# Designing a minibinder for Clostridium glycerol dehydrogenase

The surface this binder covers on glycerol dehydrogenase from Clostridium sp. is a largely hydrophobic patch of helices, bordered by an acidic loop and the protein's N-terminal loop. The binder has 78 residues and lays a three-stranded sheet across the patch.

Target sequence: MAGTSRPCSGSEHMISHSIDYILGGRAPHGIQVALGTIISLMLYKEDYSVIIDIYKRLEISLPKLTREEFLRVMDYAPETRKGRYTIFDTIDDKKVYEDIYEELSHMGIF

Starting binder: NNKNEKRTYRVIAIAFVRRKNRVGILGYAIEEKIVAATEKAAYEAGERLAEKAKEEVAEEMRKRGKHGFDVDTIIIVQ

Modelled complex:
Amino acid sequence: MAGTSRPCSGSEHMISHSIDYILGGRAPHGIQVALGTIISLMLYKEDYSVIIDIYKRLEISLPKLTREEFLRVMDYAPETRKGRYTIFDTIDDKKVYEDIYEELSHMGIF
Amino acid sequence: NNKNEKRTYRVIAIAFVRRKNRVGILGYAIEEKIVAATEKAAYEAGERLAEKAKEEVAEEMRKRGKHGFDVDTIIIVQ
Repeated sequence: MAGTSRPCSGSEHMISHSIDYILGGRAPHGIQVALGTIISLMLYKEDYSVIIDIYKRLEISLPKLTREEFLRVMDYAPETRKGRYTIFDTIDDKKVYEDIYEELSHMGIF
Repeated sequence: NNKNEKRTYRVIAIAFVRRKNRVGILGYAIEEKIVAATEKAAYEAGERLAEKAKEEVAEEMRKRGKHGFDVDTIIIVQ
């Protein structure tokens, strides 16, 4: 089966589910996954510039999280797919979440 | 009966190349208004748009002489 976002469930969907659980939901699921995709690419240390450009051209507005909200969401995200090996299992120092928040805030996303 | 009423959804499908080893970044988006009874039905239409967007990215990669890339997708229903 050629990929859709549903068969590609991964860290981006885990982040969306965590937003639902921790914060009661902050946007439609697809928008939360769109945010989770940027965060995931940052965790994988991949270039996300084309995705940001597409979001801008399509006027996609991502939910703004406070630092405390973001950190809680990221801490819980691994629990949404417990027992599955994910990018979250490679994180030794949660300072990476602080660094991601600072970058997203600098970009105006948060 | 609101359960049977159709709604217009803004459905966006984005396909993009993941570039772990610095090969290049390419993305393509399709946006359509989809009349559907449920968000699930609109999302399923989005899956078809995502396949089309993936094909566009794959074709562009072939024109550039690039091979062996993963193409991921995002579906947004509003």

All structures and effects on binding here are computed by a model, and none is measured. Each step modifies the reference, meaning the best design so far, and is compared with it. Substitutions are always in the binder.

At the start, binder Ile12, Ile14 and Phe16 on strand 1 rest against target Leu41, Ile51, Ile54, Tyr55, Leu58 and Ile60. Strand 2 runs past target Asp47 and Val50, while strand 3 reaches the helix bearing target Gly30, Ala34 and Thr37.

## Strand 2 and the target helix beside it

Step 1. The Ala29Pro variant is predicted to be a worse binder than the reference. Alanine on strand 2 only grazes target Ile54 and Leu58, whereas proline packs against both. Further along the strand, however, binder Ile25 loses target Asp47 and Val50. Proline restricts the backbone, so its local gain may come at the expense of the strand's overall fit.

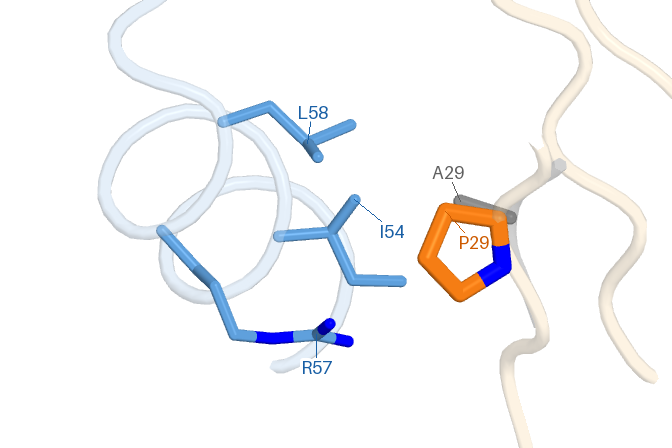
Ala29Pro beside target Ile54, Arg57 and Leu58, with the old side chain gray, the new one orange and target residues blue. Here and below, any dashes link polar atoms that lie close in one sampled model; some don't hold up in repeat predictions, and the text doesn't count them.

Step 2. Given Val23Gly, Glu31Asp and Val71Ser, the model expects improved binding. Gly23 comes lightly against target Asp47, Asp31 skims target Leu58 as glutamate did, and position 71 has no steady contact before or after. Binder Ile12 and Ile25 actually lose some packing, so the contacts do not explain the gain. All three substitutions enter the reference.

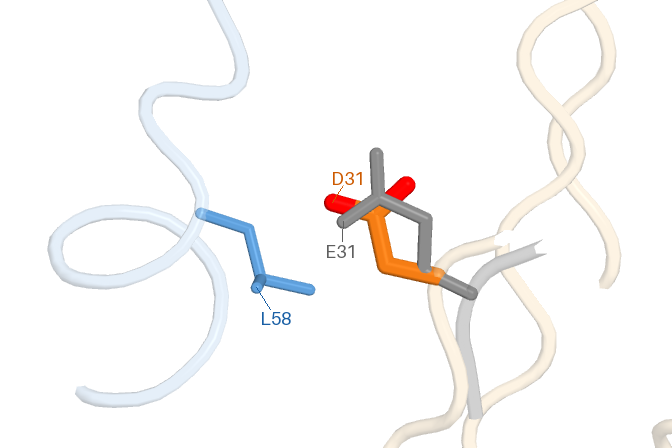
Glu31Asp beside target Leu58.

## Strand 3 and the acidic rim

Step 3. When introduced into this binder, Ile74Val is predicted to impair binding. Both side chains pack against target Thr37. Valine is one carbon shorter and probably fills this largely nonpolar space less completely. Ile74 stays.

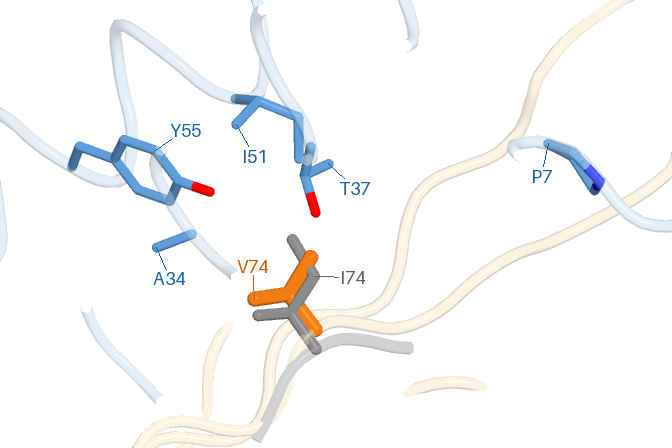
Ile74Val among target Pro7, Ala34, Thr37, Ile51 and Tyr55.

Step 4. With Lys20Arg, Glu47Asp and Ile76Leu, the variant is a weaker predicted binder than the reference. Leu76 keeps target Gly30 and Ile60 but loses Ile31 and Ala34, suggesting that isoleucine's branching suits this site better. On the binder's helix, the shorter Asp47 no longer reaches target Thr4, and Arg20 only brushes target Glu46. Any of these could contribute, and none is kept.

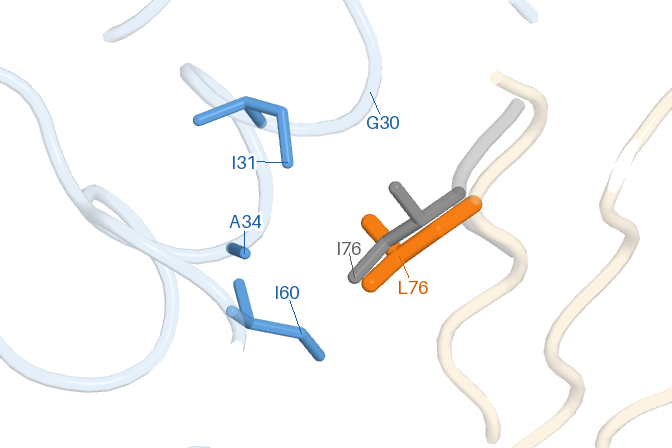
Ile76Leu among target Gly30, Ile31, Ala34 and Ile60.

Step 5. Given Arg19Lys and Ile25Trp, the model expects diminished binding. Lys19, like arginine, hardly meets target Glu46. Trp25 does more than isoleucine did, packing on target Val50 and Ile51 and hydrogen bonding to the backbone of target Asp47. Yet binder Thr73 loses a hydrogen bond to target Ser5, so accommodating the large ring may disturb the fit elsewhere. The reference is unchanged.

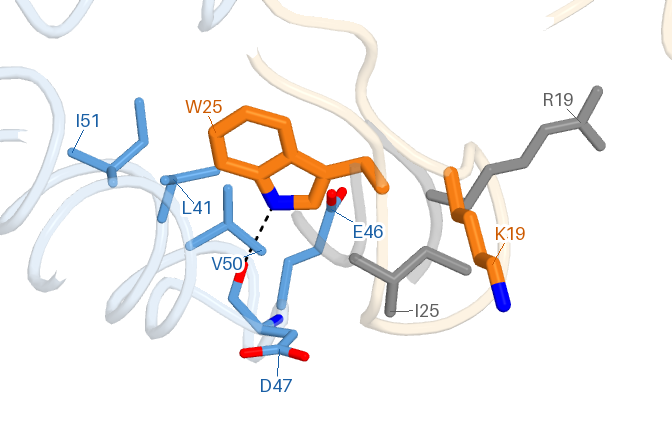
Ile25Trp and Arg19Lys near target Leu41, Glu46, Asp47, Val50 and Ile51.

## The periphery of the interface

Step 6. Ala50Ser has essentially no effect on predicted binding. This position on the binder's helix makes no steady target contact with either side chain, so the added hydroxyl has no evident partner there. Ala50 is retained.

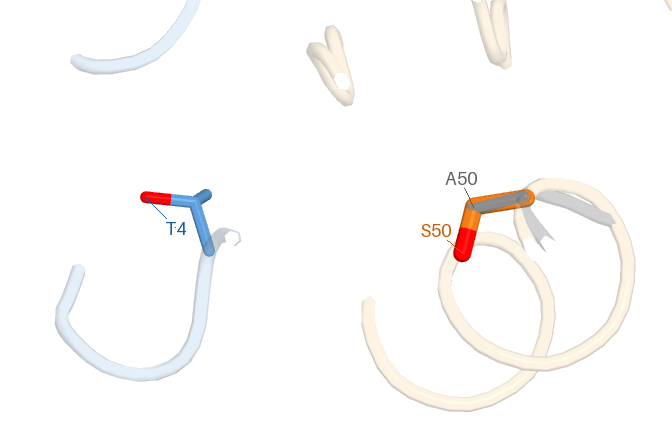
Ala50Ser with target Thr4.

Step 7. The variant carrying Leu26Lys and Asp31Gly is predicted to bind far worse than the reference. Position 26 still only grazes target Val50, and Gly31 gives up a faint contact with target Leu58. These small differences do not account for such a large drop. Trading a hydrophobic residue for a charged one and adding a flexible glycine might destabilize strand 2. Both are discarded.

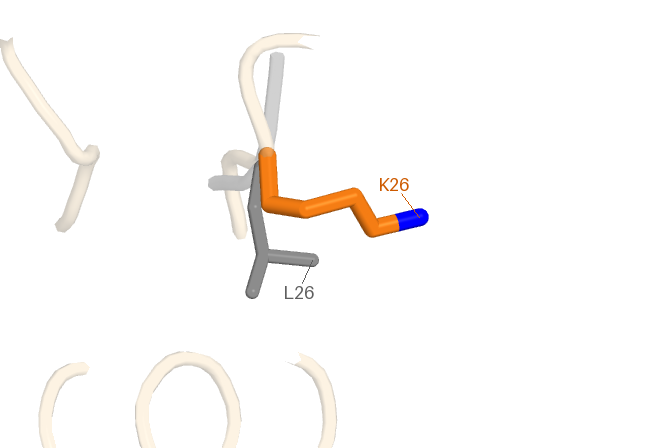
Leu26Lys, with no target residue close enough to be drawn.

Step 8. Given Arg22Pro and Ala45Val, the model expects binding to be roughly unaltered. Neither the loop position nor the helix position holds a steady target contact before or after. Binder Ile14 and Ile25 gain some packing without a clear benefit, and the reference stands.

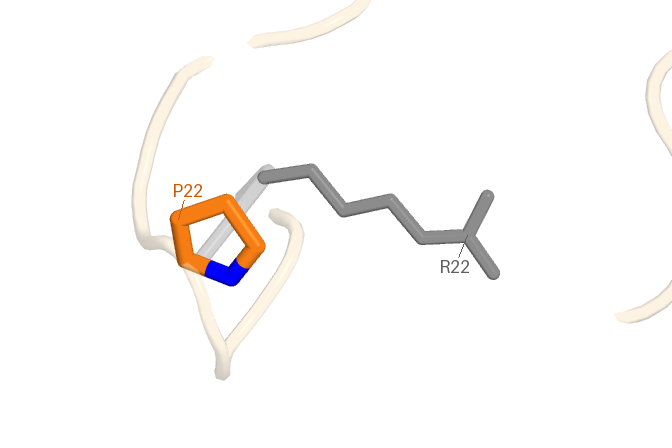
Arg22Pro, with the old binder laid onto the new pose and no target residue close enough to be drawn.

## Strand 1 and the N-terminal loop

Step 9. Introduced together, Ile14Trp and Glu47Phe severely impair predicted binding. The model can no longer place the binder with confidence, so the new contacts are unknown. Previously, Ile14 packed against target Ile54 and Tyr55, and Glu47 against target Thr4. Crowding by tryptophan in the middle of the interface is plausible, although the pair does not isolate it. Neither is kept.

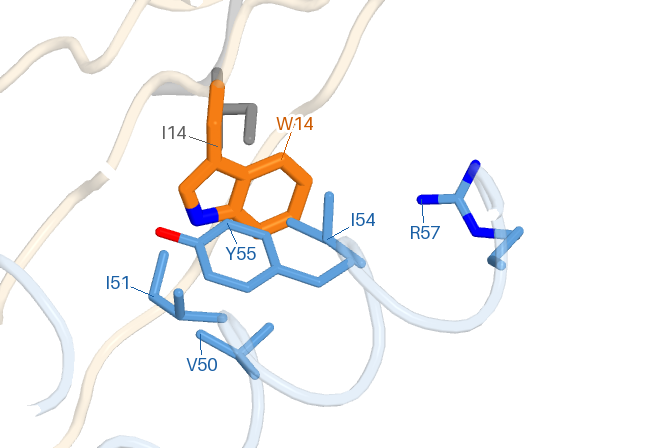
Ile14Trp near target Val50, Ile51, Ile54, Tyr55 and Arg57, with the variant laid onto the earlier design's pose.

Step 10. The Gly23Asn and Glu47Tyr variant is predicted to be about as good a binder as the reference. Asn23 loses the light touch on target Asp47, Tyr47 leaves target Thr4, and hydrogen bonds to target Ser5 and Pro7 disappear. New packing by binder Phe16 and Ile25 may compensate. The apparent tolerance of an aromatic ring at 47 adds to the suspicion of Trp14 in step 9. The reference stays.

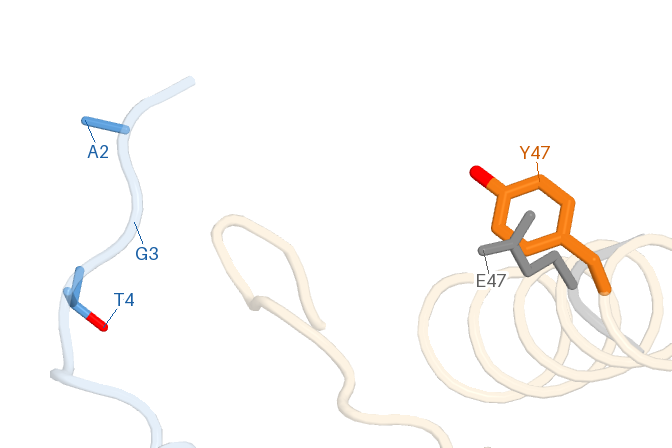
Glu47Tyr near target Ala2, Gly3 and Thr4.

Step 11. Given Phe16Leu and Ile25Val, the model expects improved binding. Leu16 keeps phenylalanine's contacts with target Pro7 and Ile51, while Val25 trades glancing contacts with target Asp47 and Val50 for packing on Pro7. The pose shifts: binder Ile14 gains target Ile51, binder Ile12 regains target Leu58, and a backbone hydrogen bond from binder Arg18 to target Ser5 appears as Thr73's bonds to it disappear. Smaller hydrophobic side chains may let the sheet settle more snugly. Both are carried forward.

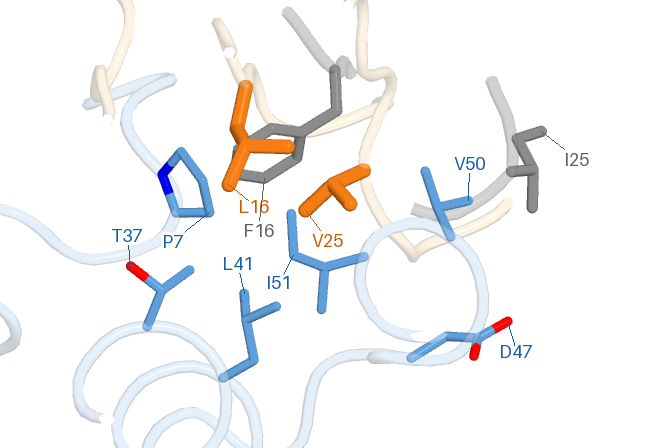
Phe16Leu and Ile25Val among target Pro7, Thr37, Leu41, Asp47, Val50 and Ile51.

Step 12. Val17Ala and Gly24Ser together have little effect on predicted binding. Ala17 loses valine's packing on target Ser5, and Ser24 lacks glycine's backbone hydrogen bond to target Glu46. The pose shifts and strand 1 sheds further packing, so the contacts do not explain the even result. Neither is adopted.

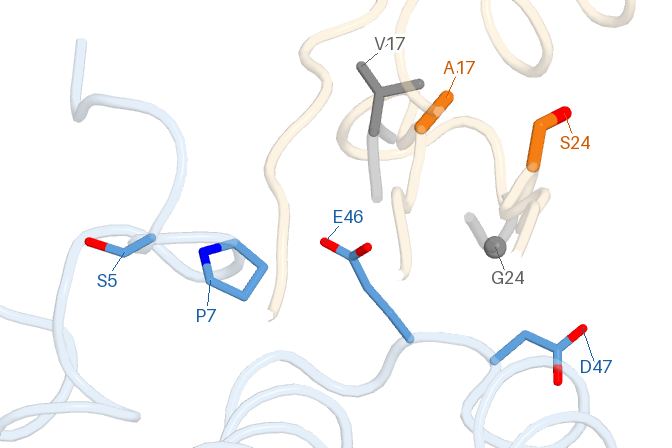
Val17Ala and Gly24Ser near target Ser5, Pro7, Glu46 and Asp47.

Step 13. With Val17Ala alone, the variant is again modelled as about equal to the reference. The contact with target Ser5 goes, along with the same strand 1 packing as in step 12. Valine's contact therefore seems dispensable, and Gly24Ser probably mattered little. Val17 remains.

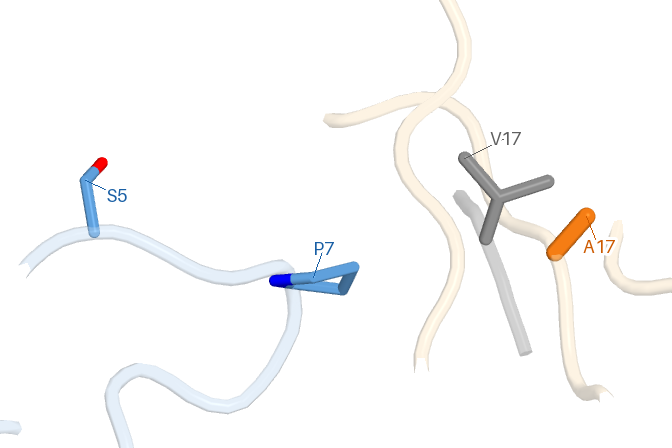
Val17Ala beside target Ser5 and Pro7.

Step 14. Given Leu16Phe and Phe69Glu, the model expects sharply diminished binding. Phe16 still packs on target Pro7 and Ile51, while Glu69 loses a slight contact with target Ser5. The pose shifts, separating binder Ile14 from target Ile51 and binder Arg18 and Asp70 from target Ser5 and Arg6, respectively. Earlier references accommodated Phe16, so the new charge may be disturbing the binder's loop, but the two effects cannot be separated. Both are dropped.

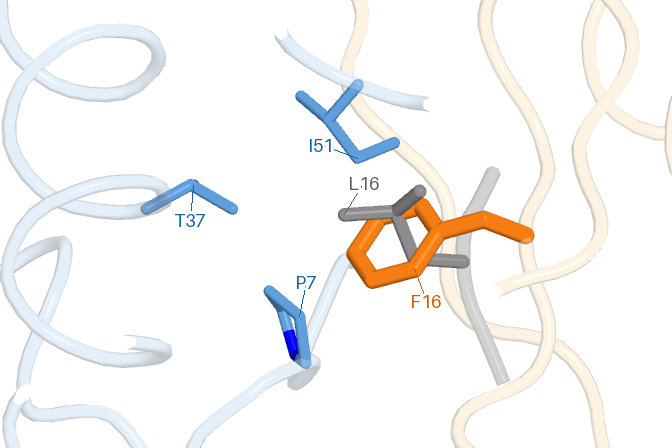
Leu16Phe among target Pro7, Thr37 and Ile51.

## The patch around target Ile54 and Leu58

Step 15. When introduced into the current reference, Ala29Pro is predicted to improve binding. Alanine's faint contacts with target Ile54, Arg57 and Leu58 give way to proline packing on Ile54, although binder Ile12 loses target Leu58. The same substitution was unfavorable in step 1, where it cost Ile25 its packing. With Val25 and the other intervening changes, the strand may now accommodate the rigid ring. Pro29 joins the reference.

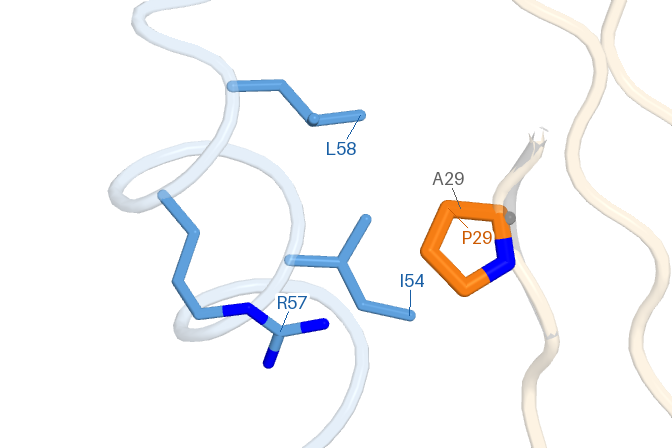
Ala29Pro beside target Ile54, Arg57 and Leu58.

Step 16. The Ile12Met and Gly27Ala variant is a better predicted binder than the reference. Isoleucine was packing only on target Ile60, while the longer, flexible methionine reaches both Leu58 and Ile60. Ala27 adds a light touch on target Ile51 to those on Val50 and Ile54. Binder Ile14 and Val25 also gain packing, which may outweigh lost contacts with target Thr4 and Ser5. Both are kept, and they share the credit.

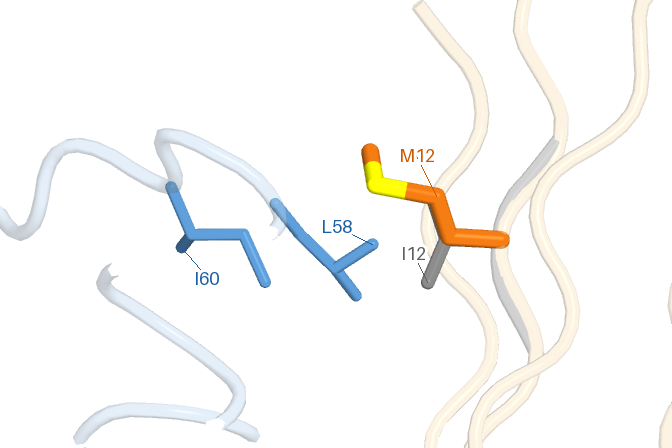
Ile12Met beside target Leu58 and Ile60.

## The whole interface

The best design is the one from step 16, which has a confidently modelled interface and is predicted to bind far better than the start. It carries Ile12Met, Phe16Leu, Val23Gly, Ile25Val, Gly27Ala, Ala29Pro, Glu31Asp and Val71Ser.

Final binder: NNKNEKRTYRVMAIALVRRKNRGGVLAYPIDEKIVAATEKAAYEAGERLAEKAKEEVAEEMRKRGKHGFDSDTIIIVQ

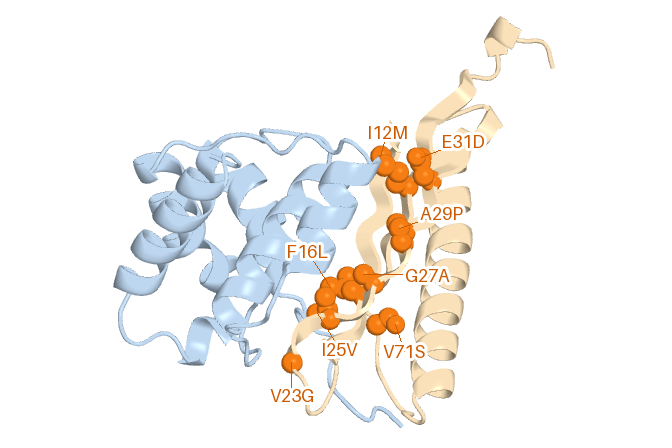
The final complex, with the target pale blue, the binder pale orange and side chains that differ from the start as orange spheres.

The predictions favor a sheet of small to medium hydrophobic side chains. Binder Met12 and Ile14 cover target Ile54, Tyr55, Leu58 and Ile60, while Leu16 and Val25 meet target Pro7 and Ile51. Pro29 suits target Ile54, though its benefit depends on the rest of the binder. On strand 3, isoleucine is preferred at 74, against target Val33, Ala34, Thr37 and Tyr55, and probably at 76, against target Gly30, Ile31 and Ile60.

Polar contacts frame this core. Binder Arg10 hydrogen bonds to the backbone of target Leu58, and Arg18 and Asp72 form salt bridges with target Glu46 and Arg6, respectively. The binder's loop at 68 to 70 pairs with the backbone of target Gly3 and Thr4. These features are modelled, but most were never tested by substitution.

The predictions argue against shortening Ile74. With less certainty, because the substitutions came in pairs, they also discourage tryptophan at 14 or 25, new charges at 26 or 69, and glycine at 31. Throughout, they favor a good fit of the whole sheet over extra contacts from any one residue.